Shaping a nanobody against a NIPSNAP family protein

The starting design is a 118-residue nanobody, modelled against a helix and a neighbouring strand of a NIPSNAP family protein from Streptomycetaceae. All structures and binding effects here are computed, not measured in a laboratory.

Target: MNADGHVHILDQVTLTNDQVSLWLGQFHDRYLPGALGRGMHLDRVWRSPAGRDATTVHILWTLPGIRAFYAMRGAAGADPSVAAFWAATDGYALDRGRRALQPTIPTPTTAPDAETSPGSSARPTPAASTGANA

Starting nanobody: QVQLVETGGGLVQPGGSLKLSCAASGSIFDFWSMGWYRQAPGKQRELVATMFLGDPYISEDSVKGRFTISRDNAKNTVYLQMNSLKPEDTAVYYCNALDPRRRNKQYWGQGTQVTVSS

Predicted starting complex, target first:
Amino acid sequence: MNADGHVHILDQVTLTNDQVSLWLGQFHDRYLPGALGRGMHLDRVWRSPAGRDATTVHILWTLPGIRAFYAMRGAAGADPSVAAFWAATDGYALDRGRRALQPTIPTPTTAPDAETSPGSSARPTPAASTGANA
Amino acid sequence: QVQLVETGGGLVQPGGSLKLSCAASGSIFDFWSMGWYRQAPGKQRELVATMFLGDPYISEDSVKGRFTISRDNAKNTVYLQMNSLKPEDTAVYYCNALDPRRRNKQYWGQGTQVTVSS
Repeated sequence: MNADGHVHILDQVTLTNDQVSLWLGQFHDRYLPGALGRGMHLDRVWRSPAGRDATTVHILWTLPGIRAFYAMRGAAGADPSVAAFWAATDGYALDRGRRALQPTIPTPTTAPDAETSPGSSARPTPAASTGANA
Repeated sequence: QVQLVETGGGLVQPGGSLKLSCAASGSIFDFWSMGWYRQAPGKQRELVATMFLGDPYISEDSVKGRFTISRDNAKNTVYLQMNSLKPEDTAVYYCNALDPRRRNKQYWGQGTQVTVSS
């Protein structure tokens, strides 16, 4: 069986340049420990310009599967500190959003374990739909 | 095994300065964060400062403007420069690091006592 059950979450928070360090500190202090405890794994953090005076912070989370994703959402909904953190962020962020993502999956067929070539893993196979506006 | 070793605590008079150091041992180079928490007797542990993804953050409470965090990447060491110390800064100071490679595991040092008293 293929190991591609992972679910990713992309958070994007756009802040004025002078607020980026503050937001990252508050994220680390007030949000990150709870997120780790709900099974979210911090995978990547990037930033990109959003015009000359603003920056978008991009945060990629990984969860091991769809059951973990729904368990995480349930736990987050039951924790008032989660809502409080995002409300505080909304008090000064220029924009934010969250998207759930799945990896592009090759065509779904059963792949044998013997196909474990380097870095491939087996699963070129599959796939979600390829629609542009899913 | 990652170990965090704090040094630089001690007894100091009000208005004095201390520089805490926390060195990480083991083969970890790229923590998500390294930083400092403190715990006074009878109080909850609180964040003082962190270096997260290369960005310094100082708690906005009573330490802003008096404490500075810095990191020496070559030594896997984070520093807390504490100036204009006050009796209310008396606490055990703990180093913390977040390891991206071990499911974002947190590591804590054993703590170093800082006492500000005349």

Numbering is sequential along each chain. The binder's CDR2 lies along the target helix around H28, supported by framework residue L47, while CDR1 and CDR3 meet the strand around target L42. Each variant is compared with the baseline, the best design so far.

The first mutation, D55->R, reverses the charge of a CDR2 aspartate that forms a salt bridge with target R47. It is predicted to be harmful, and no reliable binding pose emerges. Two arginines in close quarters may repel each other.

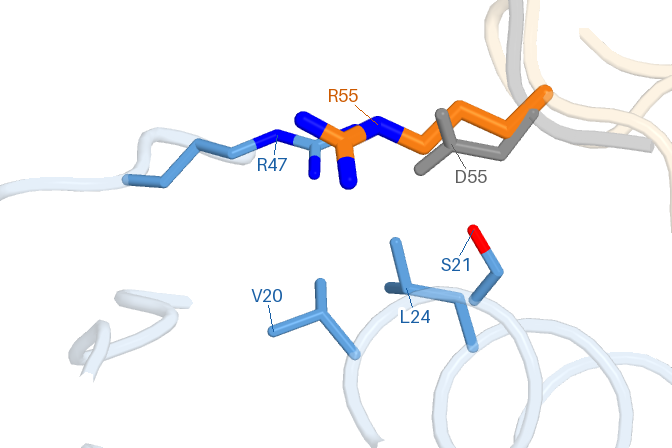
D55->R overlaid on the earlier pose near target S21, L24 and R47, with the old side chain gray, the new one orange and target residues blue. Throughout, dashed lines are the polar contacts of just the one model drawn; the discussion ignores those that don't recur across predictions.

Y57->F takes the hydroxyl off a CDR2 tyrosine resting against target G25. The variant is expected to be a weaker binder, and its placement is uncertain. The hydroxyl seems to matter, though the starting contacts don't show why.

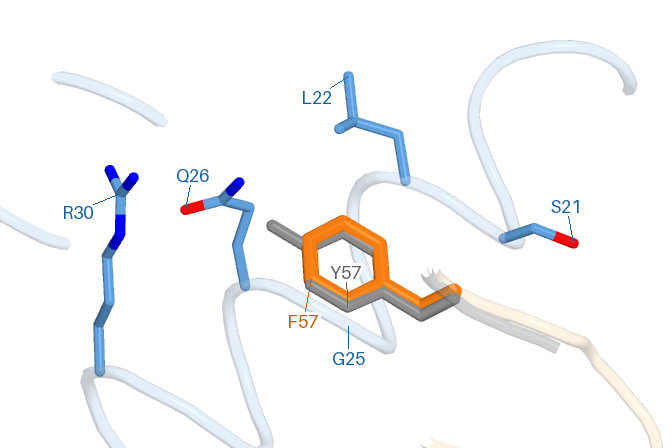
Y57->F with target G25, Q26 and R30.

The binder's F52 nestles among target L24, F27, H28 and L42. Changing it with F52->D is predicted to be harmful. The nanobody has no dependable pose, plausibly because a short, charged group cannot replace a ring in such greasy surroundings.

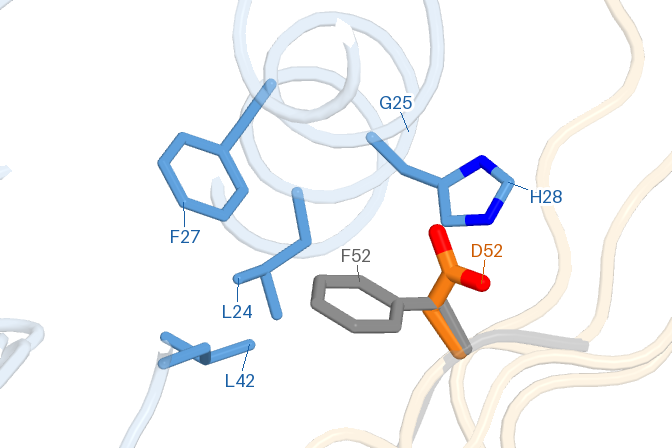
F52->D overlaid on the earlier pose, with target L24, F27, H28 and L42.

In CDR1, S33->M replaces a serine that touches target H28 and hydrogen bonds to it. A weaker binder is expected, with no trustworthy pose. Methionine lacks the hydroxyl and is probably too long for the space.

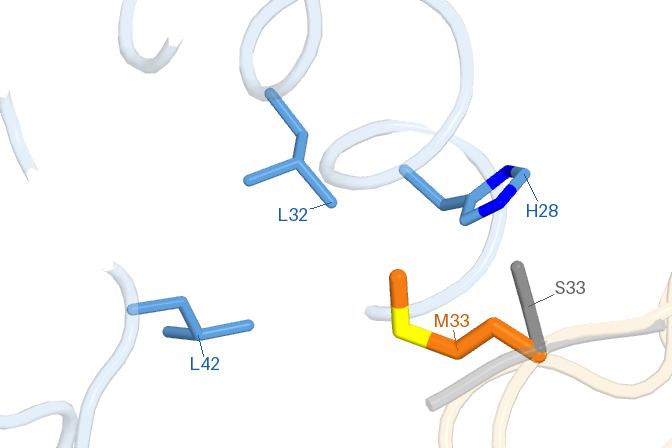
S33->M overlaid on the earlier pose, with target H28, L32 and L42.

Next door, W32->F shrinks a tryptophan lying across target L42, D43 and R44. This is predicted to be very helpful. The phenylalanine keeps only the L42 contact, so a smaller ring may seat better despite touching less. The variant becomes the baseline.

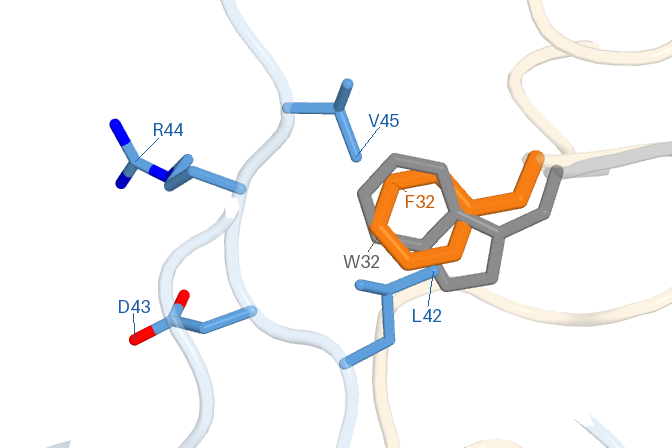
W32->F beside target L42, D43 and R44.

R101->S alters a CDR3 arginine that has no consistent contact with the target. The variant is expected to be a much weaker binder and cannot be placed reliably. The contacts don't explain this, though loop shape or overall charge could be involved.

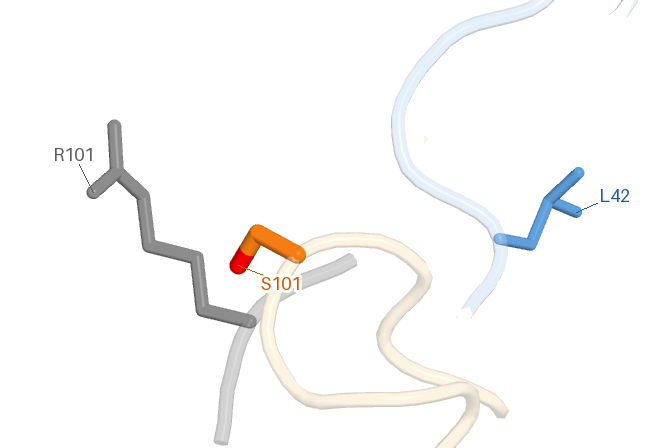
R101->S overlaid on the earlier pose, with target L42.

In this baseline the binder's D55 touches and hydrogen bonds to target S21, besides pairing with R47. D55->L is predicted to be very harmful, leaving the pose unresolved. Leucine can make neither polar interaction, which may be costly in this version of the nanobody.

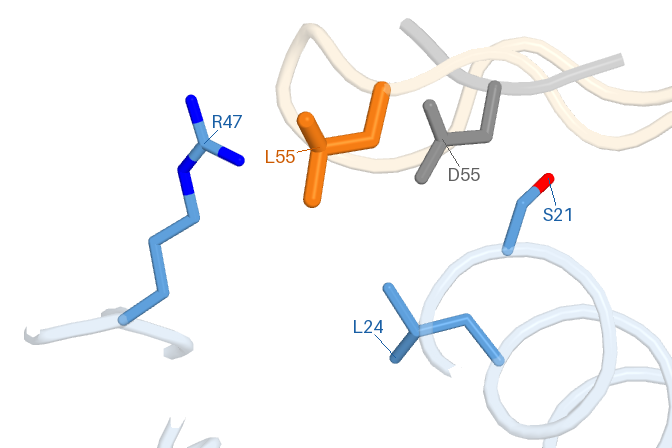
D55->L near target S21, L24 and R47.

R103->G removes a CDR3 side chain that leans on target H41. The mutation is predicted to be harmful. Glycine only grazes H41, and it may also loosen the loop.

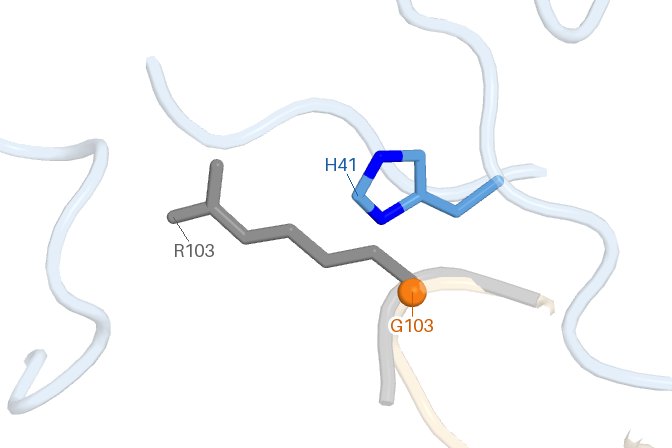
R103->G beside target H41.

Also in CDR3, P100->K replaces a proline that just brushes target L42. The result is expected to be a stronger binder. Lysine makes the same faint contact, so any benefit may come from a freer backbone or added positive charge. K100 joins F32 in the baseline.

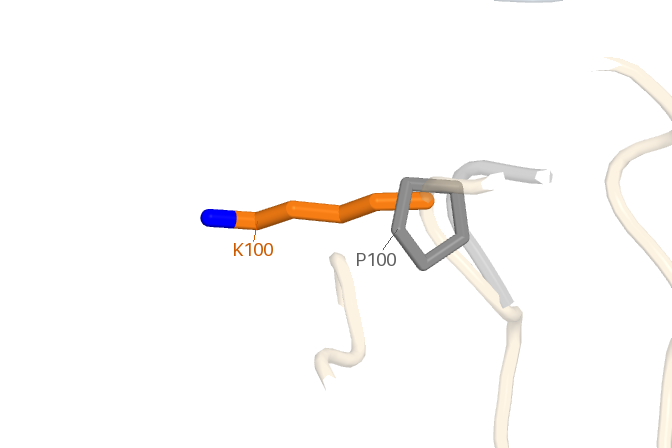
P100->K, with no target residue close enough to be drawn.

D55->L now returns with K100 present, again replacing the aspartate that engages target S21 and R47. It is predicted to be helpful. Leucine rests against S21, while the binder's L53 gains contact with target L24 and its S59 hydrogen bonds to target D29. CDR2 seems to settle along the helix in a way that offsets the lost salt bridge. Only position 100 differs from the earlier attempt, so the effect apparently depends on context. L55 is carried forward.

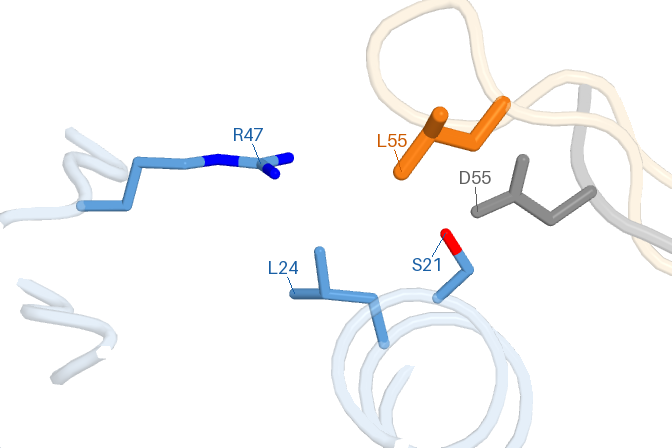
D55->L in the K100 background, near target S21, L24 and R47.

F32->Y adds a hydroxyl to the binder ring that now touches target L42 and D43. The change is predicted to be harmless, with no real gain. Tyrosine keeps the L42 contact and hydrogen bonds to the backbone of L42 and D43, and binder N104 gains a hydrogen bond to target H41. However, binder F52 loses L42 and binder R103 loses H41, so the changes may cancel. F32 stays.

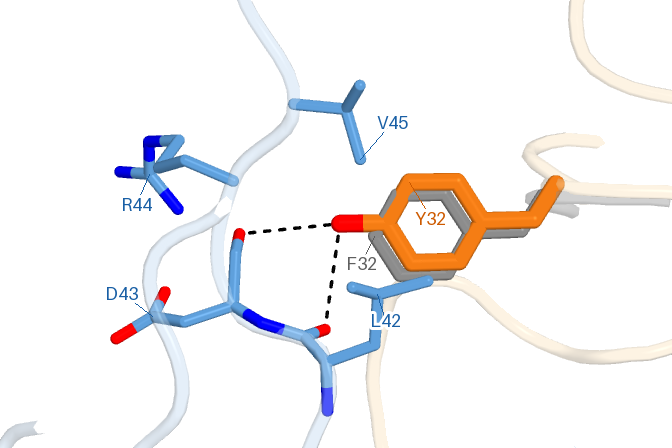
F32->Y beside target L42, D43 and R44.

F32->H sets a smaller, more polar ring against the same L42 and D43. This variant is expected to be a much weaker binder. Histidine still touches L42 and bonds to its backbone, and N104 again bonds to H41, but binder Y57 loses target D29 and R103 loses H41. Tyrosine makes similar bonds without the penalty, suggesting that ring size and hydrophobicity matter more here.

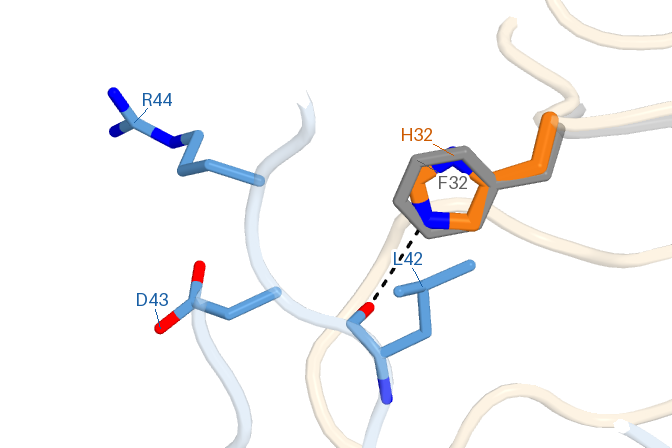
F32->H beside target L42, D43 and R44.

With F32->E, the ring touching target L42 and D43 gives way to an acid. The mutation is predicted to be very harmful. The nanobody adopts a different pose, with E32 touching target F69 and forming a salt bridge to R73. The original spot, between a leucine and an aspartate, probably disfavors negative charge.

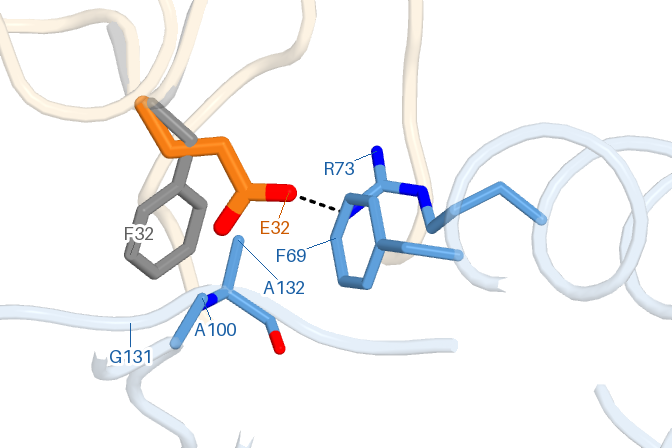
F32->E near target F69 and R73, with the old binder overlaid on the new pose.

S33->T adds just a methyl group to the serine bonded to target H28. A much weaker binder is expected. Threonine touches H28 without the hydrogen bond, and CDR2 loses contacts: L53 with target L24, and both Y57 and S59 with target D29. Taken with the methionine result, this suggests a tight space that suits serine.

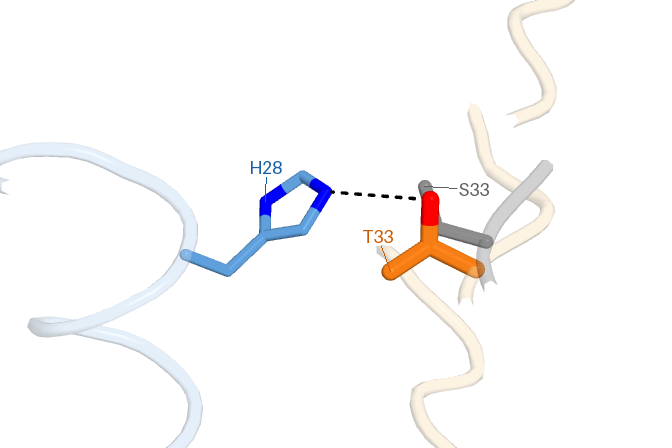
S33->T beside target H28.

S59->R lengthens the CDR2 residue that hydrogen bonds to target D29. It is predicted to be helpful. Arginine lies against D29 and forms a salt bridge with it, which apparently outweighs the contacts lost between binder F32 and target D43 and between binder L47 and target H28. R59 enters the baseline.

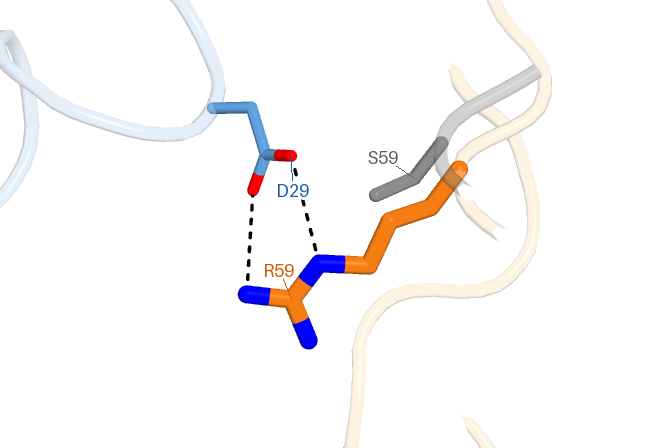
S59->R beside target D29.

The binder's L55 now touches target S21 and L24. L55->H is predicted to be harmless, performing about as well as the baseline. Histidine keeps both contacts and adds hydrogen bonds to S21 and R47, perhaps only replacing bonds those groups would make with water. L55 stays.

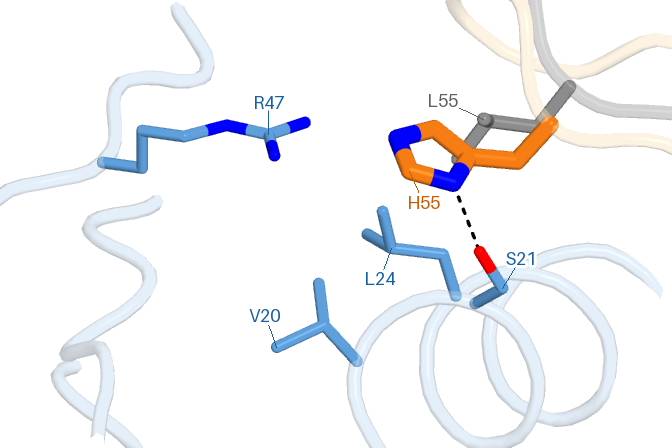
L55->H near target S21, L24 and R47.

Y57->E replaces the tyrosine that by now lies against target G25 and D29 and hydrogen bonds to D29. The variant is expected to be a much weaker binder, with no convincing pose. Glutamate likely fails both to cover the helix and to tolerate the nearby aspartate.

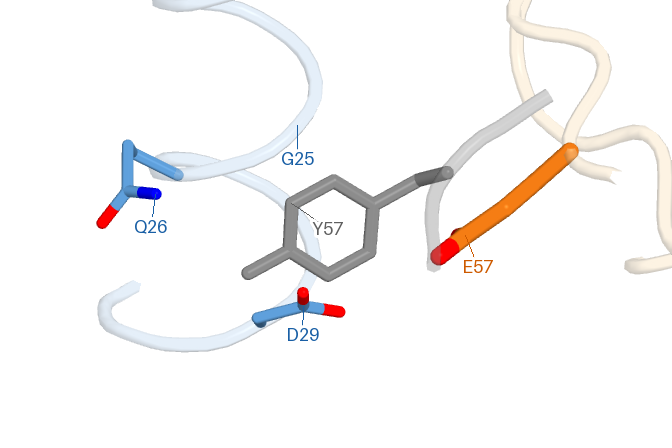
Y57->E near target G25, Q26 and D29.

The best design overall carries W32->F/D55->L/S59->R/P100->K. It is expected to be a much stronger binder than the start, and its interface is modelled with confidence.

Final nanobody: QVQLVETGGGLVQPGGSLKLSCAASGSIFDFFSMGWYRQAPGKQRELVATMFLGLPYIREDSVKGRFTISRDNAKNTVYLQMNSLKPEDTAVYYCNALDKRRRNKQYWGQGTQVTVSS

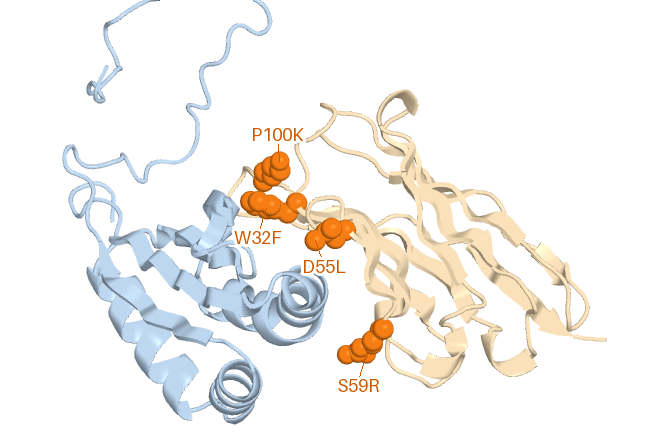
The whole final complex, with the target pale blue, the binder pale orange and side chains that differ from the start as orange spheres.

For this target, the predictions favor a hydrophobic core with well-placed polar groups around it. Binder F52 covers target L24, F27, H28 and L42, and serine at binder position 33 bonds to H28. Position 32 does best with phenylalanine or tyrosine against target L42. Target D29 suits a tyrosine at binder position 57 and an arginine at 59. Position 55 accepts leucine or histidine beside target S21 and L24, though leucine is favored only once K100 is present. In CDR3, lysine at 100 and arginines at 101 and 103 are preferred, even where direct contact is scant. Binder L47, T50, L53 and N104 also line the interface but are untested.

The predictions argue against acids at binder positions 32, 52 and 57, tryptophan or histidine at 32, enlarging S33, removing the hydroxyl of Y57, and placing an arginine opposite target R47. Extra hydrogen bonds alone do not guarantee better predicted binding.